User: The target is an AraC effector-binding domain-containing protein from Rhodobacterales: MPKIEIVTEAAELSLIGVPHAGSHAGIGKAFQRLADQLTAQALWDRSGAWAAIYHNSPGAVAEPALRSHAACVFPAEAPLPDGFDRVVLSAGRYAELIHAGPYAGLPESWMWFRQTGMGAAGFVPADGPSAEMYLNDPEFTAPEDLRTRLLIPIAG

The starting design is an 85-residue minibinder: MREEFVRELREVVEILRSLARRPNNTDSQASLAMVIRWFIIEVEYLIDSDDPDDDDEIREIFDLIWRLLDFLIESIERDDDDDQR

Structure prediction before any mutation:
């Protein structure tokens, strides 16, 4: 049974991102544009960890209204590079689910987390984006050992 | 076509393995290598699903992988040139 933990993020996380509209399954194209833009603007030296940032959810809005960003951590004090949005993951309380295994299983983990796990654990989502954050490097990690952090903001 | 994609996949995997495992990669070089590995995983997934409608997307992702590999190699070569003193 997947475990949902409460984590308290002490500090705001500042990112830059490329927007994606529509089904979350299509976010790969936004990640491709992110990689191309970091390369074209020579920003790899200033960029950090990658994340998918989901501003709303499939259960709450129709598919064409879904909004997300393909994003990477970027210094908050740095000017926003052309063609990027500033994206913020606020300090506060989150429900955390660790997805264990291949990335192909992520849609099922998100579906369970949003539709079943939050309610079963007694958590109510707060306003703000959800995040998908990658904990290990697939070049050095067997697929069954991969770990991906899923975060949903919660009240309190 | 699938067999050609599988050969290209093996090639980019081998090149990335060599570059990612260098002992002196900077943090940005390591991050770029990790991102290249993510796109390799994505293209492998598409190849394994074996849907001809995906062939254009597979080609696009391979083209991106090669651009990123070229950038990574250039970054490494710049560092090596700077260290020749």
């Amino acid at each position: 049974m997947p475990k949902i933990e409460i984590v308290t993020e002490a500090a705001e996380l500042s990112l830059i991102g490329v927007p994606h509209a529509g089904s979350h399954a299509g976010i790969g194209k936004a990640f491709q544009r992110l990689a191309d833009q970091l390369t074209a603007q020579a920003l790899w030296d200033r960029s950090g960890a990658w994340a998918a940032i989901y501003h709303n959810s499939p259960g709450a809005v129709a598919e064409p209204a879904l909004r997300s960003h393909a994003a990477c951590v970027f210094p908050a004090e740095a000017p926003l590079p052309d063609g990027f949005d500033r994206v913020v993951l606020s300090a506060g309380r989150y429900a955390e689910l660790i997805h264990a295994g291949p990335y192909a299983g992520l849609p099922e983990s998100w579906m369970w987390f949003r539709q079943t796990g939050m309610g079963a654990a007694g958590f109510v989502p707060a306003d703000g984006p959800s995040a998908e954050m990658y904990l290990n490097d697939p070049e050095f990690t067997a697929p069954e050992d991969l770990r991906t952090r899923l975060l949903i903001p919660i009240a309190g | 076509m699938r067999e050609e994609f599988v050969r290209e996949l093996r090639e980019v995997v081998e090149i990335l393995r060599s570059l990612a495992r260098r002992p002196n990669n900077t943090d940005s070089q390591a991050s770029l290598a990790m991102v290249i590995r993510w796109f390799i995983i994505e293209v492998e997934y598409l190849i394994d699903s074996d849907d001809p409608d995906d062939d254009d997307e597979i080609r696009e992702i391979f083209d991106l992988i090669w651009r990123l590999l070229d950038f990574l190699i250039e970054s490494i070569e710049r560092d090596d040139d700077d260290d020749q003193r």

How does it sit?

Reply: Binder helix 2 lays V35, W38 and F39 on an aromatic surface around target W50. Helix 1 reaches the target loop holding E139, while helix 3 follows the target helix from K29 to T39. These structures, and whether each change helps, harms or preserves binding, are computed rather than measured. The baseline is the best design so far.

User: The first design has L16R, L32Y, R37A and E60Y. On the target, L16 grazes E139, L32 touches W44, R37 contacts P138 and salt-bridges E139, and E60 pairs with K29. Does it retain, exceed or fall short of baseline binding?

Reply: It is predicted to fall far short. Binder R16 and R17 now pair with target E139, but R21 and A37 do not, and Y60 trades target K29 for Q32. The new salt bridges may not make up for the old.

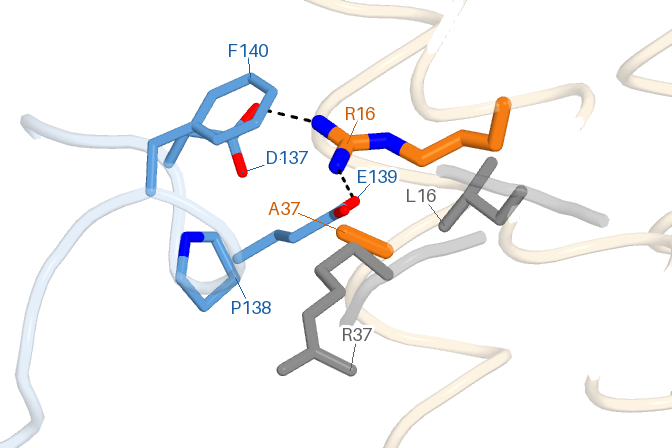
R37A and L16R near target D137, P138 and E139, with old side chains gray, new ones orange and target residues blue. Each close-up shows one of several predicted models, with close polar atoms joined by dashes; only those that persist from model to model count as bonds in the text.

User: Do S28Y, V35W, E57N and L68W reduce affinity? S28 hydrogen-bonds to target D45, V35 rests on target W44 and W50, E57 skims target K29 and Q32, and L68 meets target A35.

Reply: Yes, predicted affinity drops sharply, and no reliable pose emerges. Three new aromatics may overcrowd the interface.

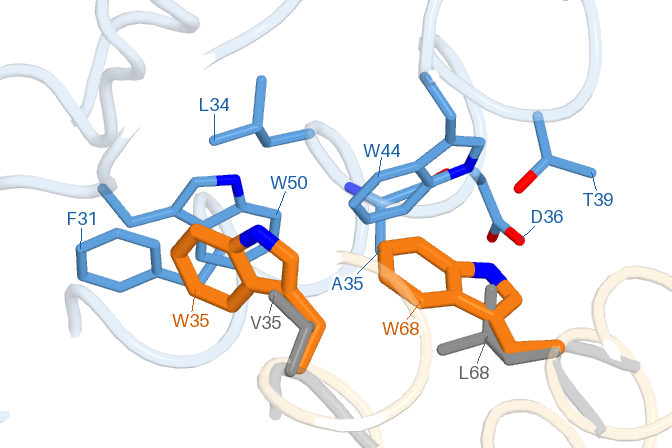
V35W and L68W laid onto the baseline pose, near target A35, W44 and W50.

User: Characterise R37V alone, replacing the helix 2 arginine against target P138 and E139.

Reply: Predicted binding is badly impaired. The binder sits differently, with V37 against target F140, P143 and L146. Valine cannot form the salt bridge, which probably helps orient the helix.

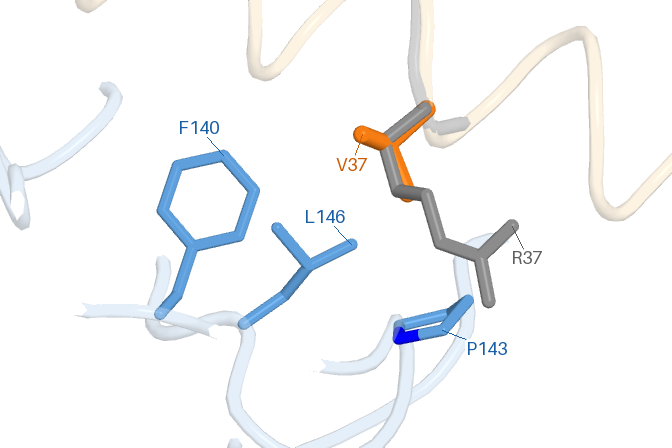
R37V near target F140, P143 and L146, with the old binder laid onto the new pose.

User: R67, on helix 3, pairs with target D36. Does R67N lose or gain affinity?

Reply: It loses much of its computed affinity. N67 only brushes target D36 and T39, suggesting that asparagine lacks the reach and positive charge this spot needs.

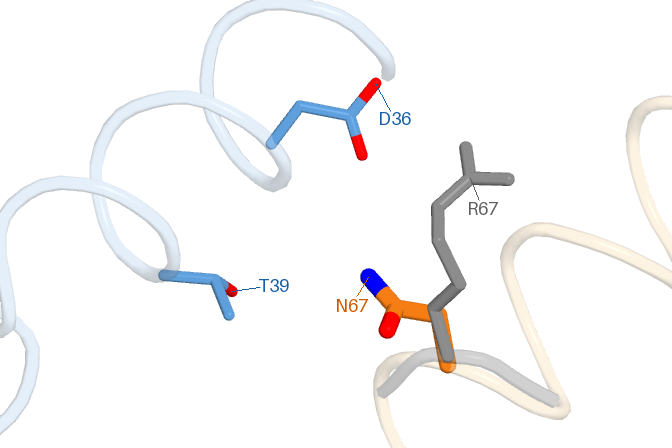
R67N beside target D36 and T39.

User: I61, also on helix 3, hardly reaches target Q32. Would I61E be worth keeping?

Reply: No, modelled binding declines steeply, and the pose is uncertain. So faint a contact doesn't explain that; a charge here might disturb the binder's own packing.

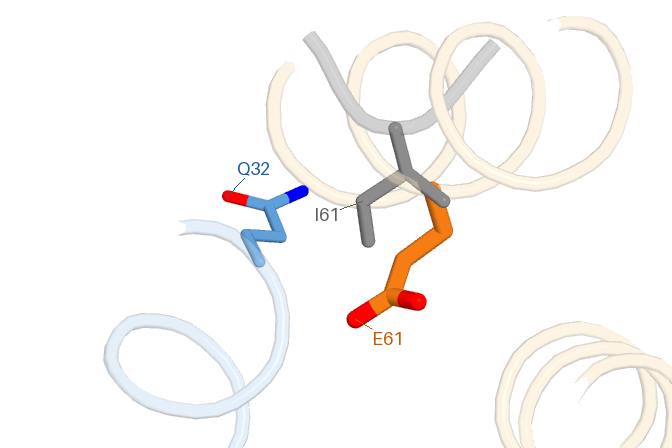
I61E near target Q32.

User: Take M34K, W38I, E57L and E60W. M34 lies along target N136 to P138; W38 contacts target W50, Y134 and P138 and hydrogen-bonds to Y103; E57 and E60 face target K29. How does this compare with the baseline?

Reply: It is expected to fall far short, with no dependable placement. Lost ring packing and charge pairing could both contribute, but the changes cannot be separated.

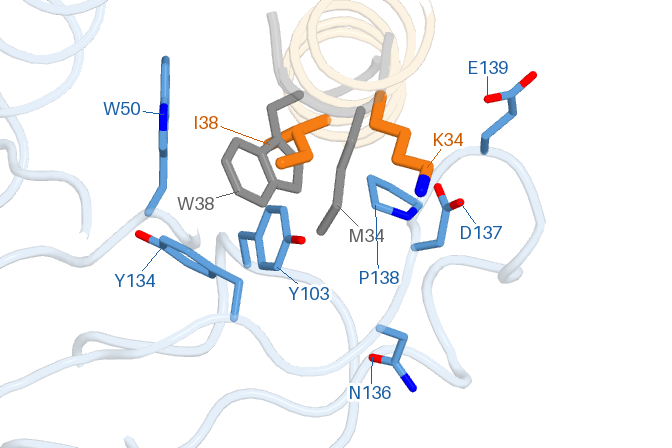
W38I and M34K among target W50, Y103, Y134 and P138.

User: Do L16V, R21Q, I41V and F71A reduce affinity? L16 borders target E139, R21 salt-bridges it, I41 touches target P138, and F71 covers target T39 and W44.

Reply: Yes, computed affinity decreases greatly, leaving the pose unresolved. Every side chain shrinks, plausibly loosening the hold of all three helices.

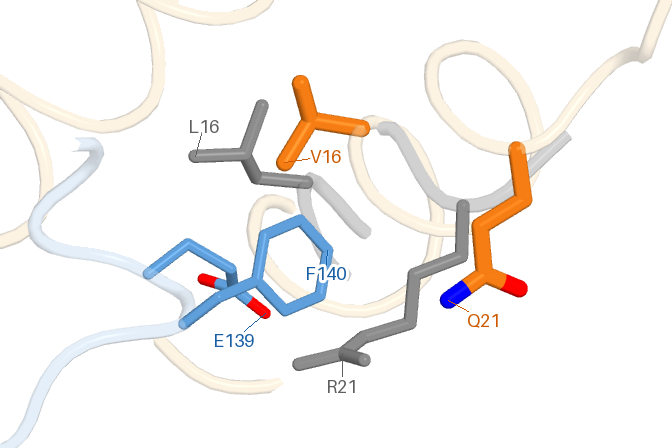
R21Q and L16V near target E139 and F140.

User: Characterise S28V, R37H, E42T and F71H. S28 and R37 bond to target D45 and E139 respectively, E42 grazes target Q32, and F71 leans on target W44.

Reply: Modelled binding is severely impaired, with no trustworthy pose. Histidine is shorter than arginine and mostly neutral, so it probably serves target E139 poorly, though the other changes may matter too.

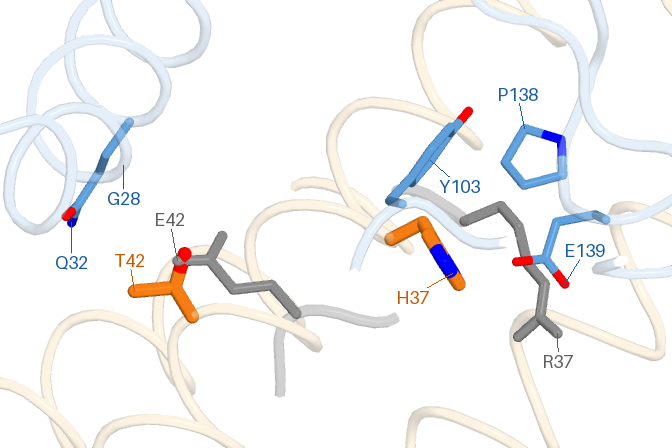
R37H and E42T with target Q32, P138 and E139.

User: Does I41V alone, at helix 2's contact with target P138, lose or gain affinity?

Reply: A large loss is predicted, and the binder cannot be placed reliably. Valine is just one carbon smaller, which suggests that reaching the proline ring matters.

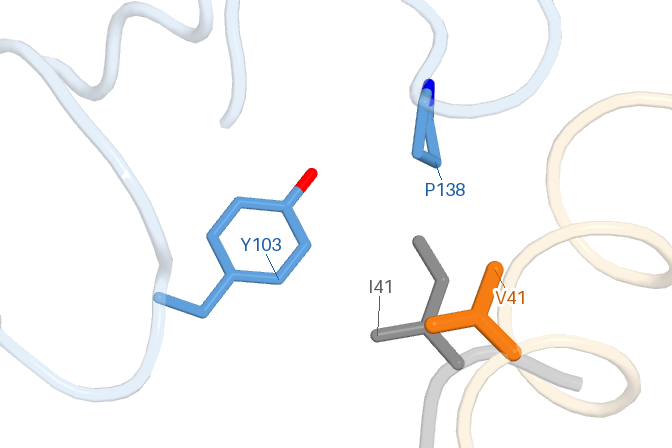
I41V beside target Y103 and P138.

User: R21, on helix 1, bonds to both the side chain and backbone of target E139 and rests against F140. Is R21M worth adopting?

Reply: No, predicted binding declines heavily, without a clear pose. Methionine is long and flexible but has neither the charge nor the hydrogen-bond donors that seem to hold this loop.

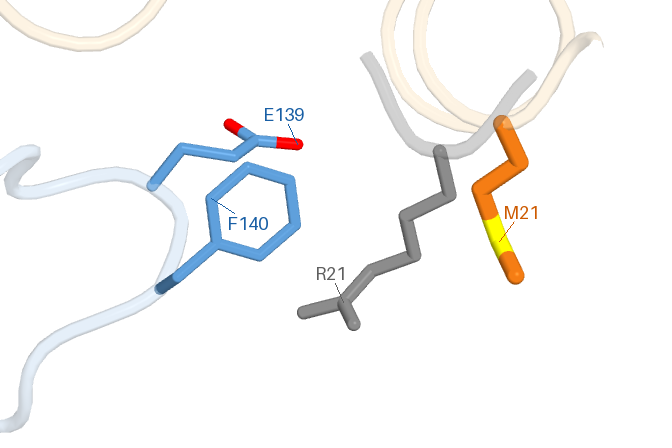
R21M beside target E139 and F140.

User: Back at the isoleucine on target P138, does I41F retain, exceed or fall short of baseline binding?

Reply: It falls far short in the predictions. F41 touches target Y103 and P138, but binder W38 loses its hydrogen bond to the former and its packing against the latter. The added ring apparently crowds its neighbour.

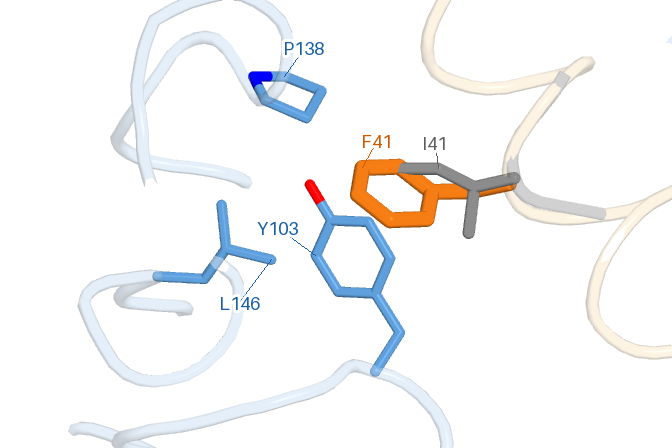
I41F with target Y103, P138 and L146.

User: Do R21M, L32I, M34E and E60W reduce affinity? The originals contact target E139, W44, N136 to P138, and K29, respectively.

Reply: Yes, expected affinity falls sharply. I32 keeps target W44 and W60 hydrogen-bonds to target Q32, but M21 only skims target F140, and E34 sits near the likewise negative target D137. Repulsion may add to the harm R21M does alone.

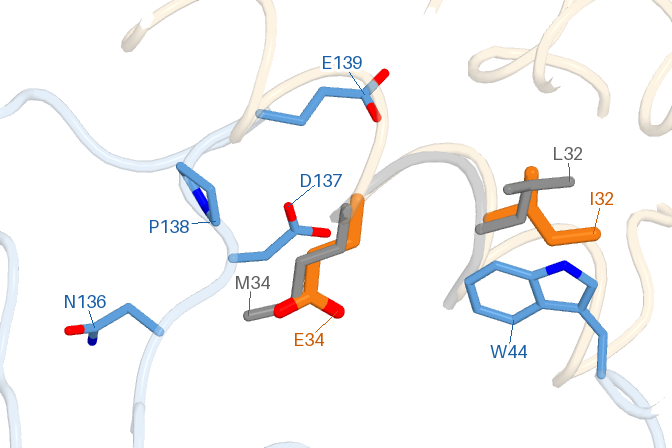
M34E and L32I near target W44, D137 and P138.

User: Characterise L32M, at helix 2's contact with target W44.

Reply: Predicted binding improves, and this design becomes the baseline. M32 touches the same tryptophan, so the contacts don't explain the gain. Perhaps its unbranched, sulfur-containing chain fits the ring more closely.

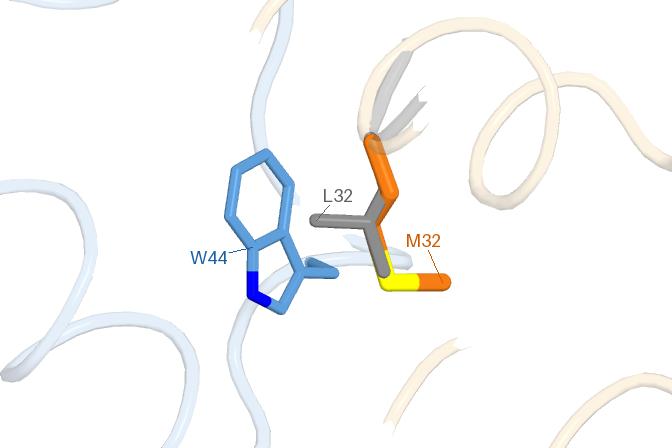
L32M beside target W44.

User: On top of that come S31R, A33V, W38M and D50G. S31 grazes target W44, W38 sits among target W50, Y103, Y134 and P138, and neither A33 nor loop residue D50 makes steady contact. Is affinity lost or gained?

Reply: A gain is predicted, so all four join L32M in the baseline. R31 hydrogen-bonds to the backbone of target S47 and G48. V33 meets target E139, as binder L16 and A20 now do. M38 gives up target W50 and the Y103 hydrogen bond but keeps the other packing, and G50 still has no steady partner. A broader grip on the target's loops may be responsible, though no change is isolated.

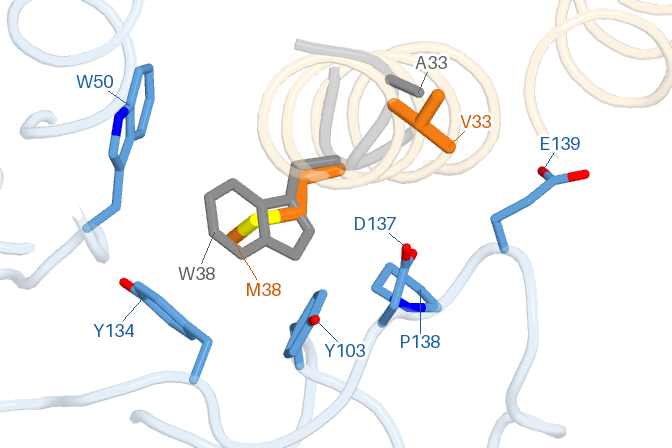
W38M and A33V with target W50, Y103, P138 and E139.

User: Would V35L, M38I, R67F and F71M be worth keeping? V35 touches target W44 and W50, M38 target Y103, Y134 and P138, R67 target D36, and F71 target T39 and W44.

Reply: No, computed binding declines drastically, and no convincing pose appears. Losing the salt bridge is a plausible cause, as with R67N, though the reshaped hydrophobic residues may also fit badly.

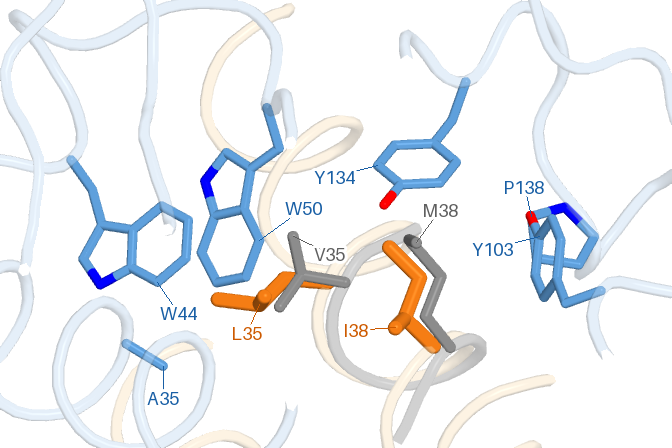
V35L and M38I laid onto the baseline pose, near target W44, W50 and Y103.

User: Consider R31Q, I41L, D53A and F71Y. R31 holds the target backbone at S47 and G48, I41 touches target Y103 and P138, D53 has no steady contact, and F71 covers target T39 and W44. How does binding compare?

Reply: It is predicted to be roughly retained, so the baseline stays. L41 and Y71 keep their predecessors' partners, probably thanks to similar size, and A53 remains uninvolved. Q31 loses the backbone bonds, suggesting they are dispensable here.

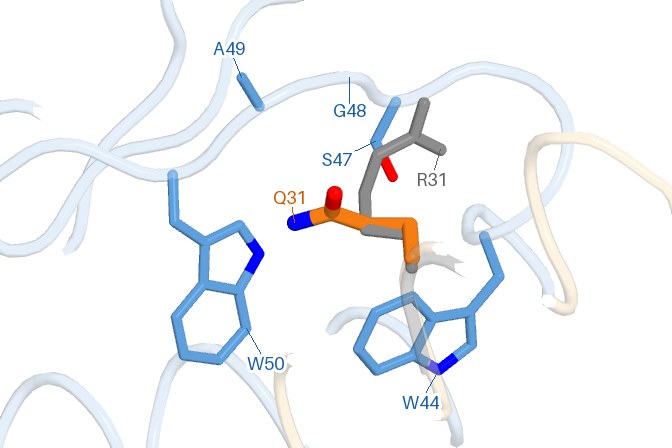
R31Q near target W44, S47 and G48.

User: M34 lies against target Y134 and N136 to P138. Does M34F reduce affinity?

Reply: No, predicted affinity seems steady, and the baseline keeps methionine. F34 touches the same residues, so this spot appears to have room for either hydrophobic shape.

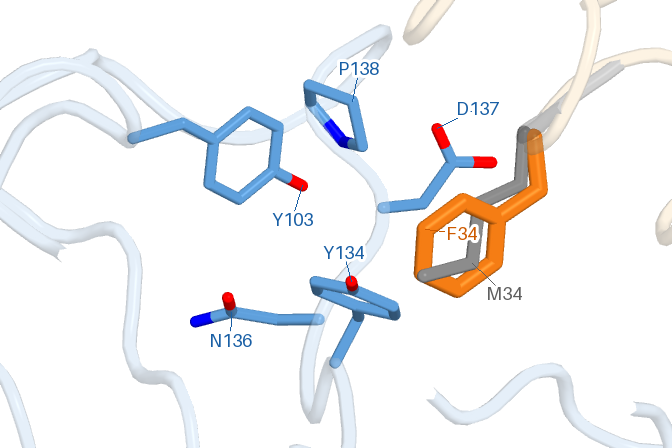
M34F with target Y134, N136, D137 and P138.

User: Characterise S28G. This helix 2 serine touches target W44 and hydrogen-bonds to D45.

Reply: Modelled binding is essentially unchanged, and the change is not kept. G28 makes little contact, but binder T26 now hydrogen-bonds to target D45, which may compensate.

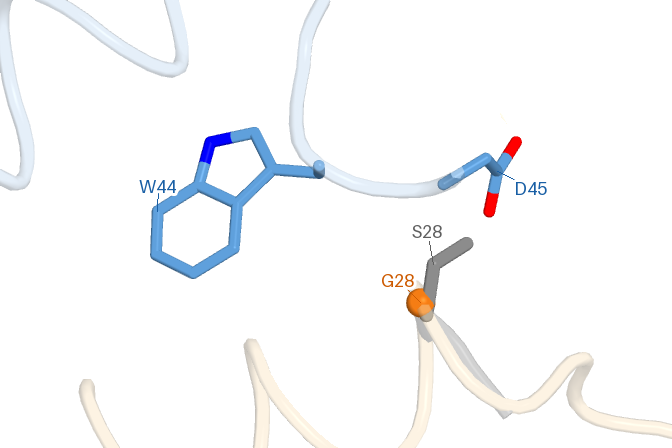
S28G beside target W44 and D45.

User: Which design is best overall?

Reply: The one carrying S31R, L32M, A33V, W38M and D50G, which has a confidently modelled interface and is predicted to bind far better than the start: MREEFVRELREVVEILRSLARRPNNTDSQARMVMVIRMFIIEVEYLIDSGDPDDDDEIREIFDLIWRLLDFLIESIERDDDDDQR

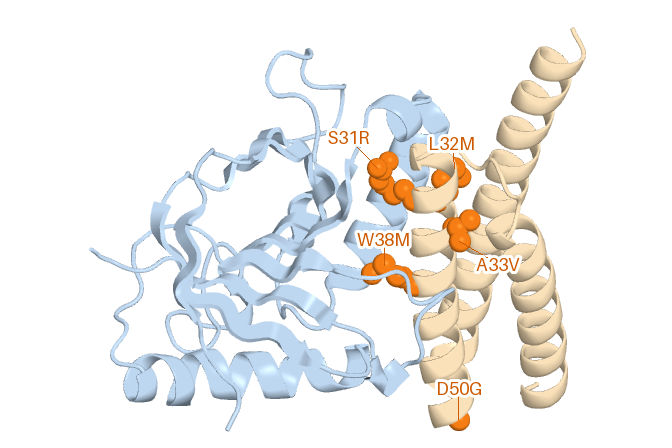
The final complex, with the target pale blue, the binder pale orange and side chains that differ from the start as orange spheres.

User: What does this target want from a binder?

Reply: The predictions favor a hydrophobic helix 2 flanked by arginines. Keep binder R21 and R37 for target E139, and R67 for target D36; the neutral replacement tried alone at each is very costly.

In the middle, they favor binder M32 against target W44, methionine or phenylalanine at 34, and a medium aliphatic residue at 41: isoleucine, or leucine as tolerated alongside other changes. Binder V35, F39 and an aromatic at 71 complete the packing, though none is tested alone. R31, V33, M38 and G50 are supported only as a group, and S28 seems replaceable.

They disfavor valine or phenylalanine at binder position 41, at least beside W38, and glutamate at 61. Less certainly, avoid an acid facing target D137 and piling bulky rings onto the interface.